Side-chain swaps in a minibinder against an archaeal HIT domain-containing protein

The target was a HIT domain-containing protein from Archaea.

Target sequence: MSSNTVFEKIINREIPGFFLFENKDCIAILDVFPLRDGHTLVIPTKPHTHIQDMTSNELKELMIGVKQAQEMLGQYFDTEDFTVAIHDGPLAGQEIPHVHIHVIPRQQGDGGGSLPLMWPNRERFTSPPLKSLEALHESLTKT

Starting binder sequence: MEEIDFRKRKAYKFIMRYAREYVEEGEPIIYYFNEKVNGIKYHVEVKAERKNGKVYLKAWQKEL

Structure prediction before any mutation:
Amino acid sequence: MSSNTVFEKIINREIPGFFLFENKDCIAILDVFPLRDGHTLVIPTKPHTHIQDMTSNELKELMIGVKQAQEMLGQYFDTEDFTVAIHDGPLAGQEIPHVHIHVIPRQQGDGGGSLPLMWPNRERFTSPPLKSLEALHESLTKT
Amino acid sequence: MEEIDFRKRKAYKFIMRYAREYVEEGEPIIYYFNEKVNGIKYHVEVKAERKNGKVYLKAWQKEL
Repeated sequence: MSSNTVFEKIINREIPGFFLFENKDCIAILDVFPLRDGHTLVIPTKPHTHIQDMTSNELKELMIGVKQAQEMLGQYFDTEDFTVAIHDGPLAGQEIPHVHIHVIPRQQGDGGGSLPLMWPNRERFTSPPLKSLEALHESLTKT
Repeated sequence: MEEIDFRKRKAYKFIMRYAREYVEEGEPIIYYFNEKVNGIKYHVEVKAERKNGKVYLKAWQKEL
């Protein structure tokens, strides 16, 4: 059975998509279940499940695609502010195993939040003890 | 789809601005949008290419 993702099918024109632009390295399409008006997906043409599996050039071209999408959306929505997010892997909520970066234009009073809303039960601005942070830092940086 | 002279369209300067920044030699970008001209709605596709440092646009439309 073919393992083509829905994004591969859109790239190959097997199903329709709402393109903003396309080149050999990436596409930019509207999300058909948008969180906000103009919610856009920037998607590498070669499927990878995680960003760490992409080559340096693929990552560069993907992020240039994000920048272009922000400029086009910012022109239309008259904003410089965006939520740019990736659910990198199934534990982070990735539902299609193909890297896609969400680009969502933000406007005053749009009802959206920021990263802490993904953790609604965590008290805001709670800091662990300094010694805990020092221990973690030493653990992560030990050679 | 019908080839058009895109230089006379409202969107020309916006697409050219994006293309001048983002289109690299040998790596075309295709832009997609809708445009209303004299009360008629069109789906428009614009292919941008860079050749010897200069950006060229070629465009097509389809009535919606």

All structures and effects on binding were computed, so they are plausible estimates rather than measurements.

(1) The first mutant carried p.Tyr32Trp, in the binder's first strand. Tyr32 had hydrogen-bonded to target Arg13 and Glu22, rested against Phe19 and Phe21, and paired its backbone with that of Leu20. With this swap, predicted affinity fell, and the starting design remained the parent. Tryptophan kept the backbone pairing and aromatic contacts and lay against target Glu22, but the side-chain hydrogen bonds disappeared. The tyrosine hydroxyl probably supplied something that a larger ring could not.

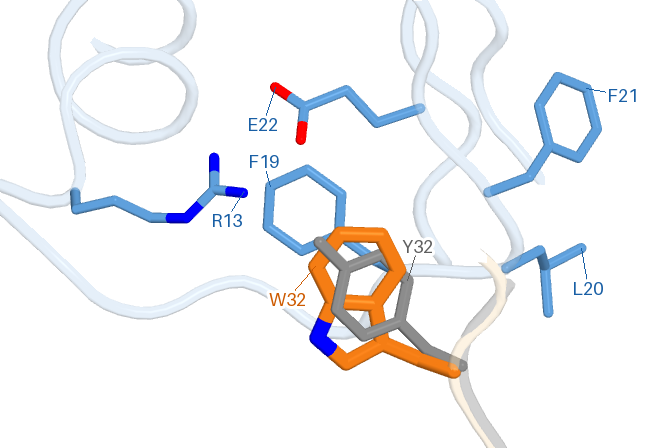
The p.Tyr32Trp swap, with the old side chain in gray, the new one in orange, and target Arg13, Phe19, Leu20, Phe21 and Glu22 in blue. Each close-up shows one of several predicted models, with close polar atoms joined by dashes; the text follows the consensus of the predictions, so the two can differ.

(2) In the binder's first helix, p.Glu21Tyr replaced a glutamate that formed a salt bridge with target Lys67 and lay near the like-charged Glu71. This form of the binder was predicted to grip the target far less tightly and was set aside. No reliable complex emerged, so contacts could not show whether the lost charge or the added bulk mattered more.

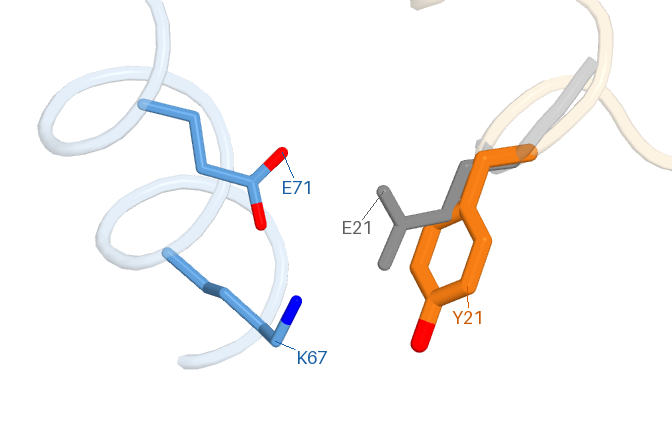
The p.Glu21Tyr swap beside target Lys67 and Glu71.

(3) The strand swap p.Tyr31Leu removed a ring that packed against target Phe21, Gln68 and Met72 and hydrogen-bonded to Gln68. The mutant showed greatly reduced binding in the prediction and was dropped. Its position on the target was uncertain. Leucine is shorter and has no hydroxyl, so it presumably could not serve both the nonpolar and the polar parts of this site.

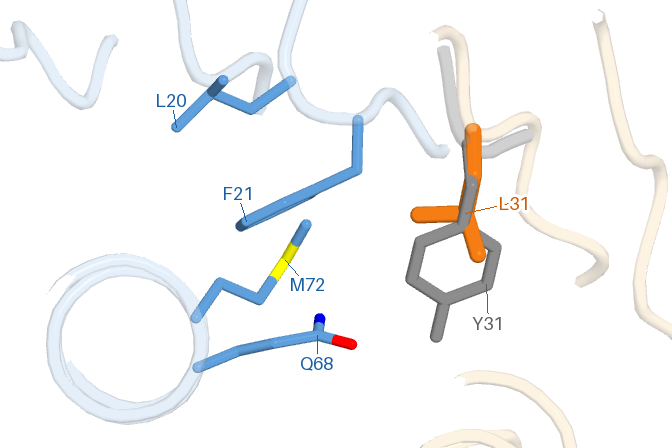
The p.Tyr31Leu mutant laid onto the parent's pose, with target Leu20, Phe21, Gln68 and Met72.

(4) The helix swap p.Tyr22Trp changed a residue that lay along target Ile64, Lys67, Gln68 and Glu71, with hydrogen bonds to Lys67 and Glu71. It was expected to make a much looser binder than the parent and was not kept. The mutant had no dependable binding geometry. The broader indole may have fitted poorly against the target helix, and it cannot both donate and accept hydrogen bonds as a hydroxyl does.

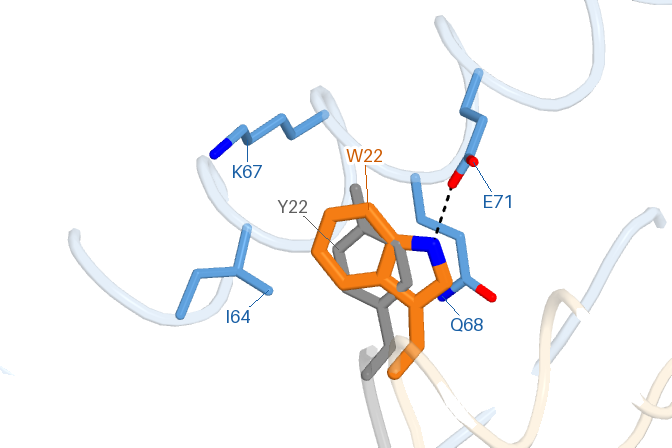
The p.Tyr22Trp swap with target Ile64, Lys67, Gln68 and Glu71.

(5) With p.Ile29Gln, an amide replaced a strand side chain that had leaned on target Phe21. Checked in silico, the swap looked like a major downgrade, and Ile29 stayed. The mutant could not be placed with confidence. A likely reason was that glutamine, which is costly to remove from water, made a poor cover for the phenyl ring.

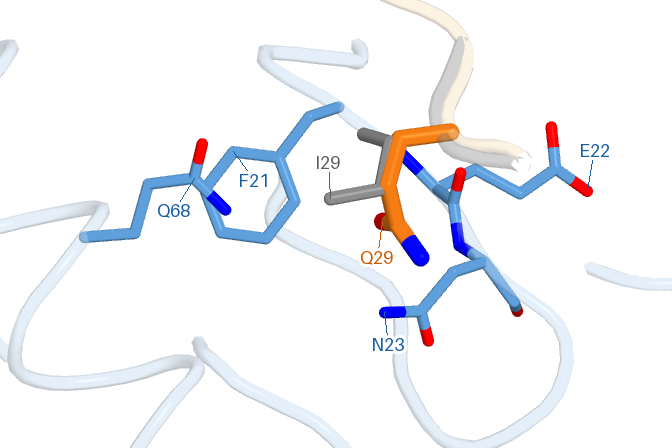
The p.Ile29Gln mutant superimposed on the parent's pose, with target Phe21, Glu22, Asn23 and Gln68.

(6) The p.Tyr22Gln swap replaced the binder ring that spanned the target helix from Ile64 to Glu71. Computed affinity dropped steeply, leaving the parent unchanged. No well-defined interface was obtained. Glutamine can form hydrogen bonds, which suggested that polarity was insufficient without the reach and flat surface of tyrosine.

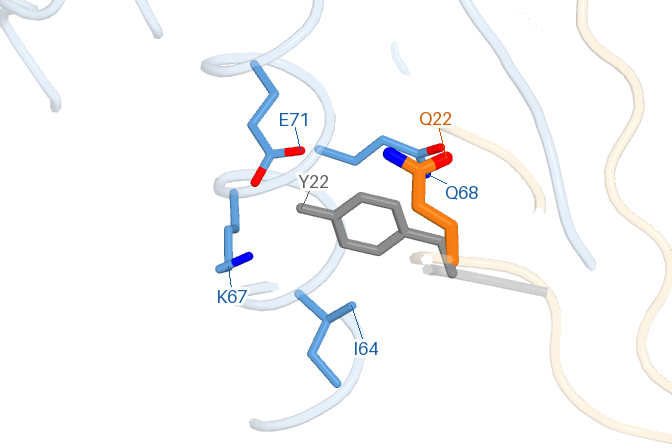
The p.Tyr22Gln mutant laid onto the parent's pose, with target Ile64, Lys67, Gln68 and Glu71.

(7) In p.Tyr32Glu, a carboxylate took the place of the tyrosine that bonded to target Arg13 and Glu22 and covered Phe19 and Phe21. This form was modelled as holding the target much less tightly and was discarded. Its binding mode was unresolved. Although glutamate could in principle pair with target Arg13, it probably sacrificed the aromatic packing and may have been repelled by Glu22.

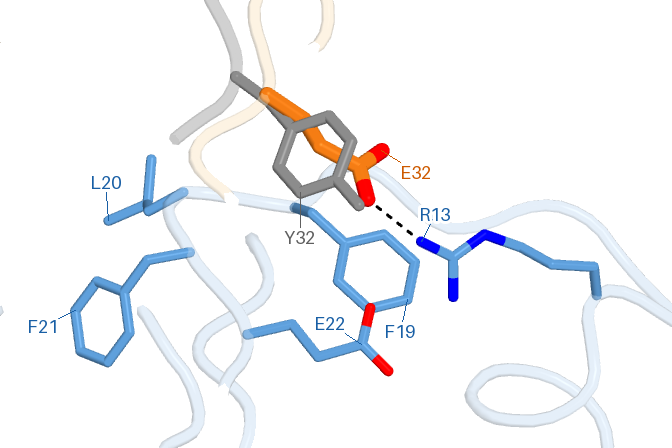
The p.Tyr32Glu swap among target Arg13, Phe19, Leu20, Phe21 and Glu22.

(8) The p.Tyr22Lys swap put a positive charge where tyrosine had hydrogen-bonded to target Lys67 and Glu71. The mutant showed sharply reduced predicted binding and was not retained. It gave no trustworthy arrangement to inspect. Repulsion from target Lys67 may have contributed, but the losses with tryptophan and glutamine pointed more generally to a need for both the ring and its hydroxyl.

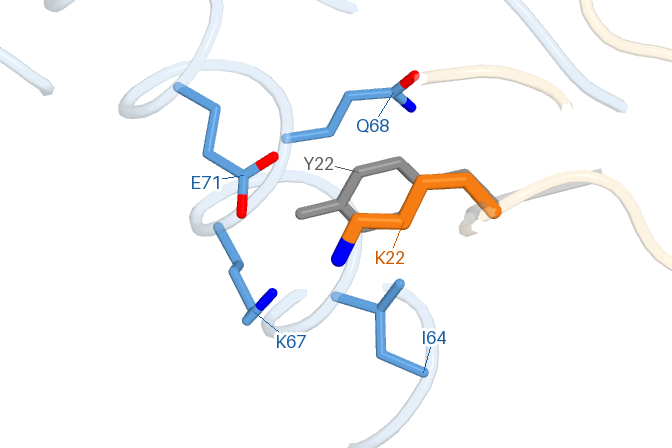
The p.Tyr22Lys mutant overlaid on the parent's pose, with target Ile64, Lys67, Gln68 and Glu71.

(9) In the loop between the binder's helix and strand, p.Glu27Asp shortened an acidic side chain. Glu27 had touched target Lys24 and formed a salt bridge with it, while lying near the acidic Asp25 and Glu61. The swap was predicted to make a tighter binder, and this mutant became the parent. Asp27 gave up the salt bridge but hydrogen-bonded to the backbone of target Lys24 and nestled against that residue and Asn23. It remained near target Asp25 but no longer near Glu61, and binder Tyr32 gained packing against target Glu22. The shorter side chain probably seated the loop more closely while easing repulsion.

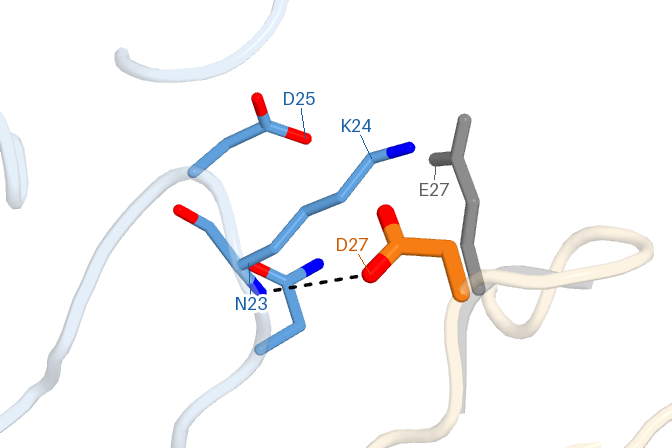
The p.Glu27Asp swap beside target Asn23, Lys24 and Asp25.

(10) Farther along the binder's first strand, p.Lys36Thr altered a residue with no persistent target contact. In silico, it looked like a wash, and the parent kept Lys36. Threonine made no lasting contact either, consistent with a position outside the interface.

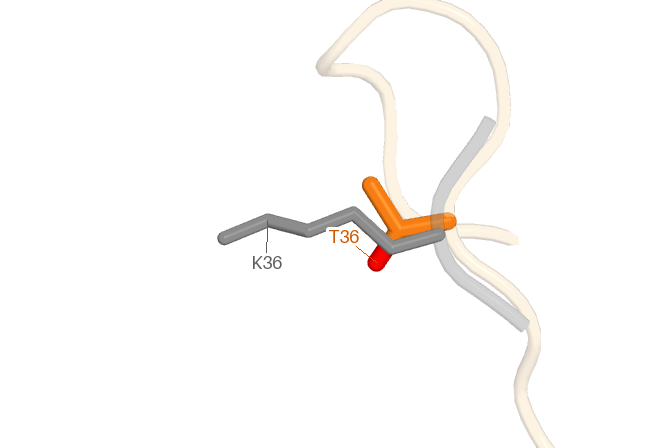
The p.Lys36Thr swap, with no target residue close enough to be drawn.

(11) The p.Tyr31Phe swap removed only the hydroxyl from the binder residue that contacted target Phe21, Gln68 and Met72. Predicted affinity fell markedly, so tyrosine was retained. The complex was too uncertain for contacts to be assigned. Because the ring was preserved, the result suggested that the hydrogen bond to target Gln68 was important.

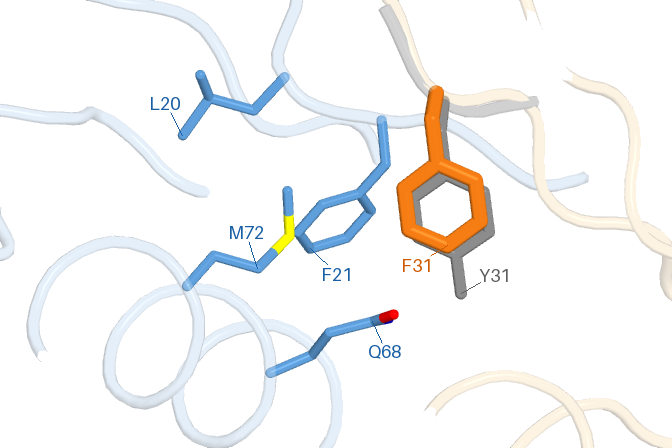
The p.Tyr31Phe mutant superimposed on the parent's pose, with target Leu20, Phe21, Gln68 and Met72.

(12) With p.Glu21Ile, a branched hydrocarbon replaced the binder's salt-bridge partner for target Lys67. This form was computed to grip far less tightly and went no further. Ile21 lost the bridge and only grazed target Glu71. Like tyrosine before it, isoleucine may have been too bulky and nonpolar for this charged patch.

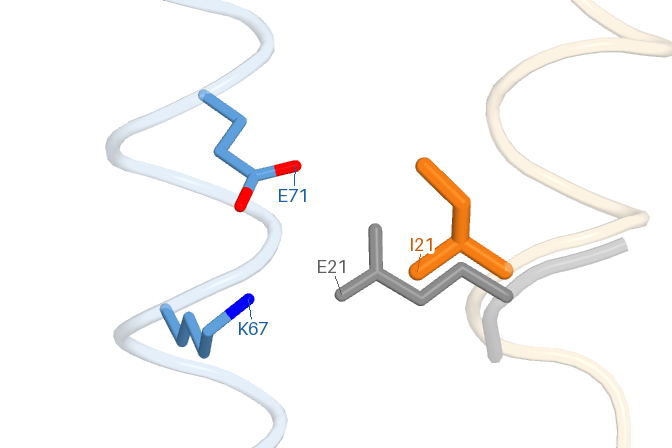
The p.Glu21Ile swap near target Lys67 and Glu71.

(13) The helix swap p.Tyr18Leu exchanged a ring that rested on target Glu71 and Met72 for a smaller aliphatic group. The mutant showed improved predicted binding and became the parent, now carrying Leu18 and Asp27. Leucine touched the same target residues. Nearby, binder Phe14 gained contact with target Met72, while binder Arg17 lost its hydrogen bond to target Gln75. Leucine may have allowed closer nonpolar packing around the methionine.

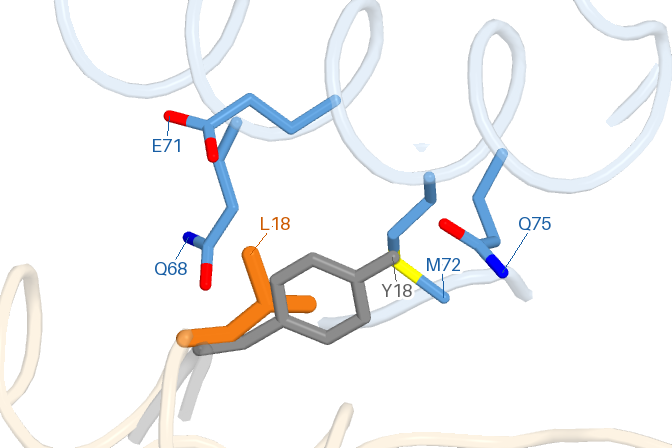
The p.Tyr18Leu swap with target Gln68, Glu71, Met72 and Gln75.

(14) The p.Glu21Ser swap placed a small polar residue where glutamate had paired with target Lys67, close to Glu71. The binder was expected to be neither appreciably tighter nor looser than the parent, which kept Glu21. Serine made no stable target contact. The salt bridge therefore seemed dispensable, perhaps because repulsion from Glu71 offset it. Bulk and hydrophobicity better explained the earlier losses at this position, although those mutants lacked Leu18.

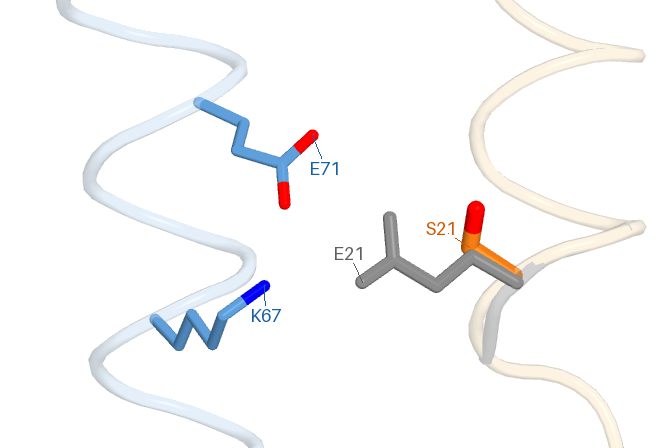
The p.Glu21Ser swap beside target Lys67 and Glu71.

(15) In p.Leu18Asn, a polar side chain of similar size replaced the leucine lying against target Glu71 and Met72. Computationally this looked like a severe downgrade, and Leu18 stayed. Asn18 instead touched and hydrogen-bonded to target Gln68. Binder Ile29 and Tyr31 both lost their packing against target Phe21, and Tyr31 also stopped packing against Gln68. The amide apparently left the methionine less well covered and unsettled the neighbouring nonpolar cluster.

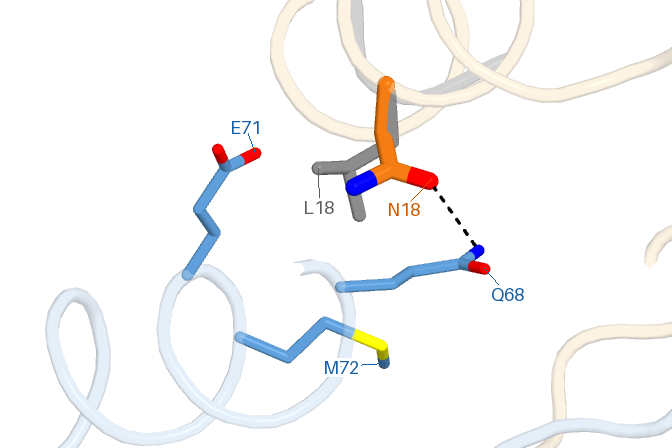
The p.Leu18Asn swap with target Gln68, Glu71 and Met72.

(16) The loop swap p.Glu24Lys reversed the charge of a binder residue that sat near the like-charged target Glu61. Modelled affinity climbed, and the mutant became the parent. The new lysine formed a salt bridge with Glu61, although it also approached target Lys60. Turning a repulsion into an attraction presumably outweighed that cost.

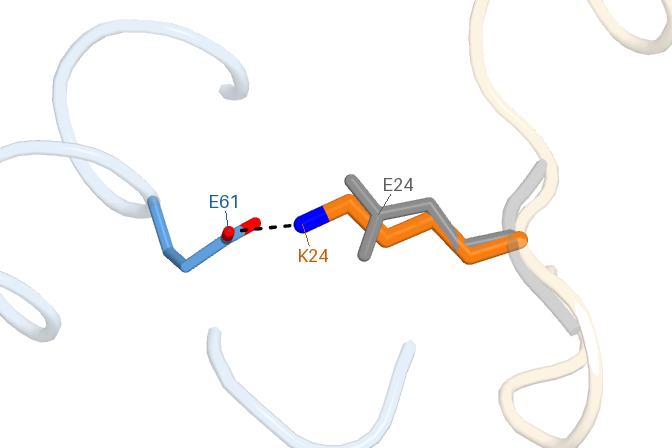
The p.Glu24Lys swap next to target Glu61.

(17) The p.Tyr31Ile swap put a β-branched residue in place of the tyrosine that contacted target Phe21 and Met72 and bonded to Gln68. This form was predicted to hold the target much less tightly and was not adopted. Ile31 reached only Met72. Among the shifts elsewhere, binder Asp27 traded its hydrogen bond to the backbone of target Lys24 for a salt bridge with that residue. Together with the leucine and phenylalanine mutants, this suggested that the site required the whole tyrosine side chain.

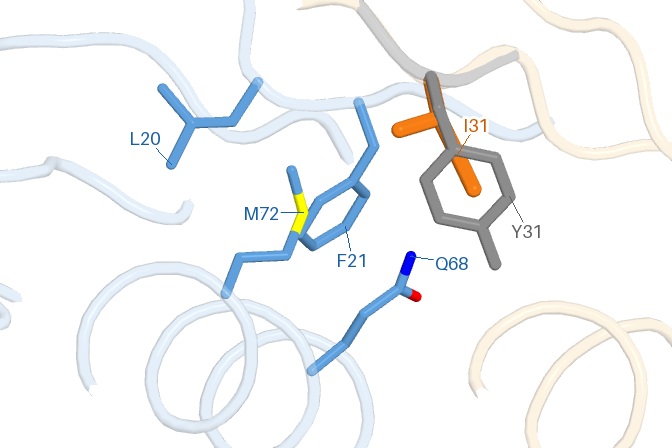
The p.Tyr31Ile swap among target Leu20, Phe21, Gln68 and Met72.

The best design was mutant 16, which combined p.Tyr18Leu, p.Glu24Lys and p.Glu27Asp. It ranked far above the starting binder in the predictions, and its interface was modelled with confidence.

Final binder sequence: MEEIDFRKRKAYKFIMRLAREYVKEGDPIIYYFNEKVNGIKYHVEVKAERKNGKVYLKAWQKEL

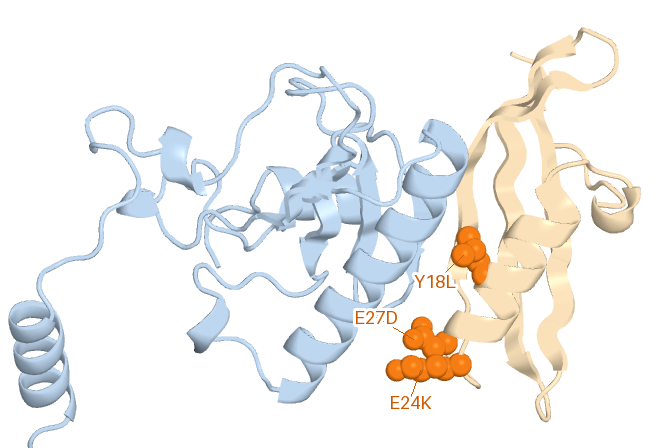
The whole final complex, with the target in pale blue, the binder in pale orange, and the side chains that differ from the start as orange spheres.

Overall, the predictions favored an interface carried by binder Tyr22, Tyr31 and Tyr32, each combining ring packing with hydrogen bonding. Tyr22 lay along the target helix and bonded to Lys67 and Glu71, while Tyr31 linked target Phe21 with Gln68 and Met72. Tyr32 covered target Phe19 and Phe21 and bonded to Arg13 and Glu22. The backbones of binder Ile30 and Tyr32 also paired with the target strand at Glu22 and Leu20, respectively.

Around this core, the preferred binder residues were nonpolar: a compact leucine at position 18, which joined Phe14 against target Met72, and isoleucine at 29, against target Phe21. In the loop, the predictions favored a positive charge at 24, facing target Glu61, and a short acid at 27, bonded to the target backbone. Position 21 accepted glutamate or serine, and position 36 lysine or threonine. The swaps to avoid were replacements of Tyr22, Tyr31 or Tyr32, even by the other aromatics tried, along with polar amides at 18 or 29 and bulky hydrophobic residues at 21.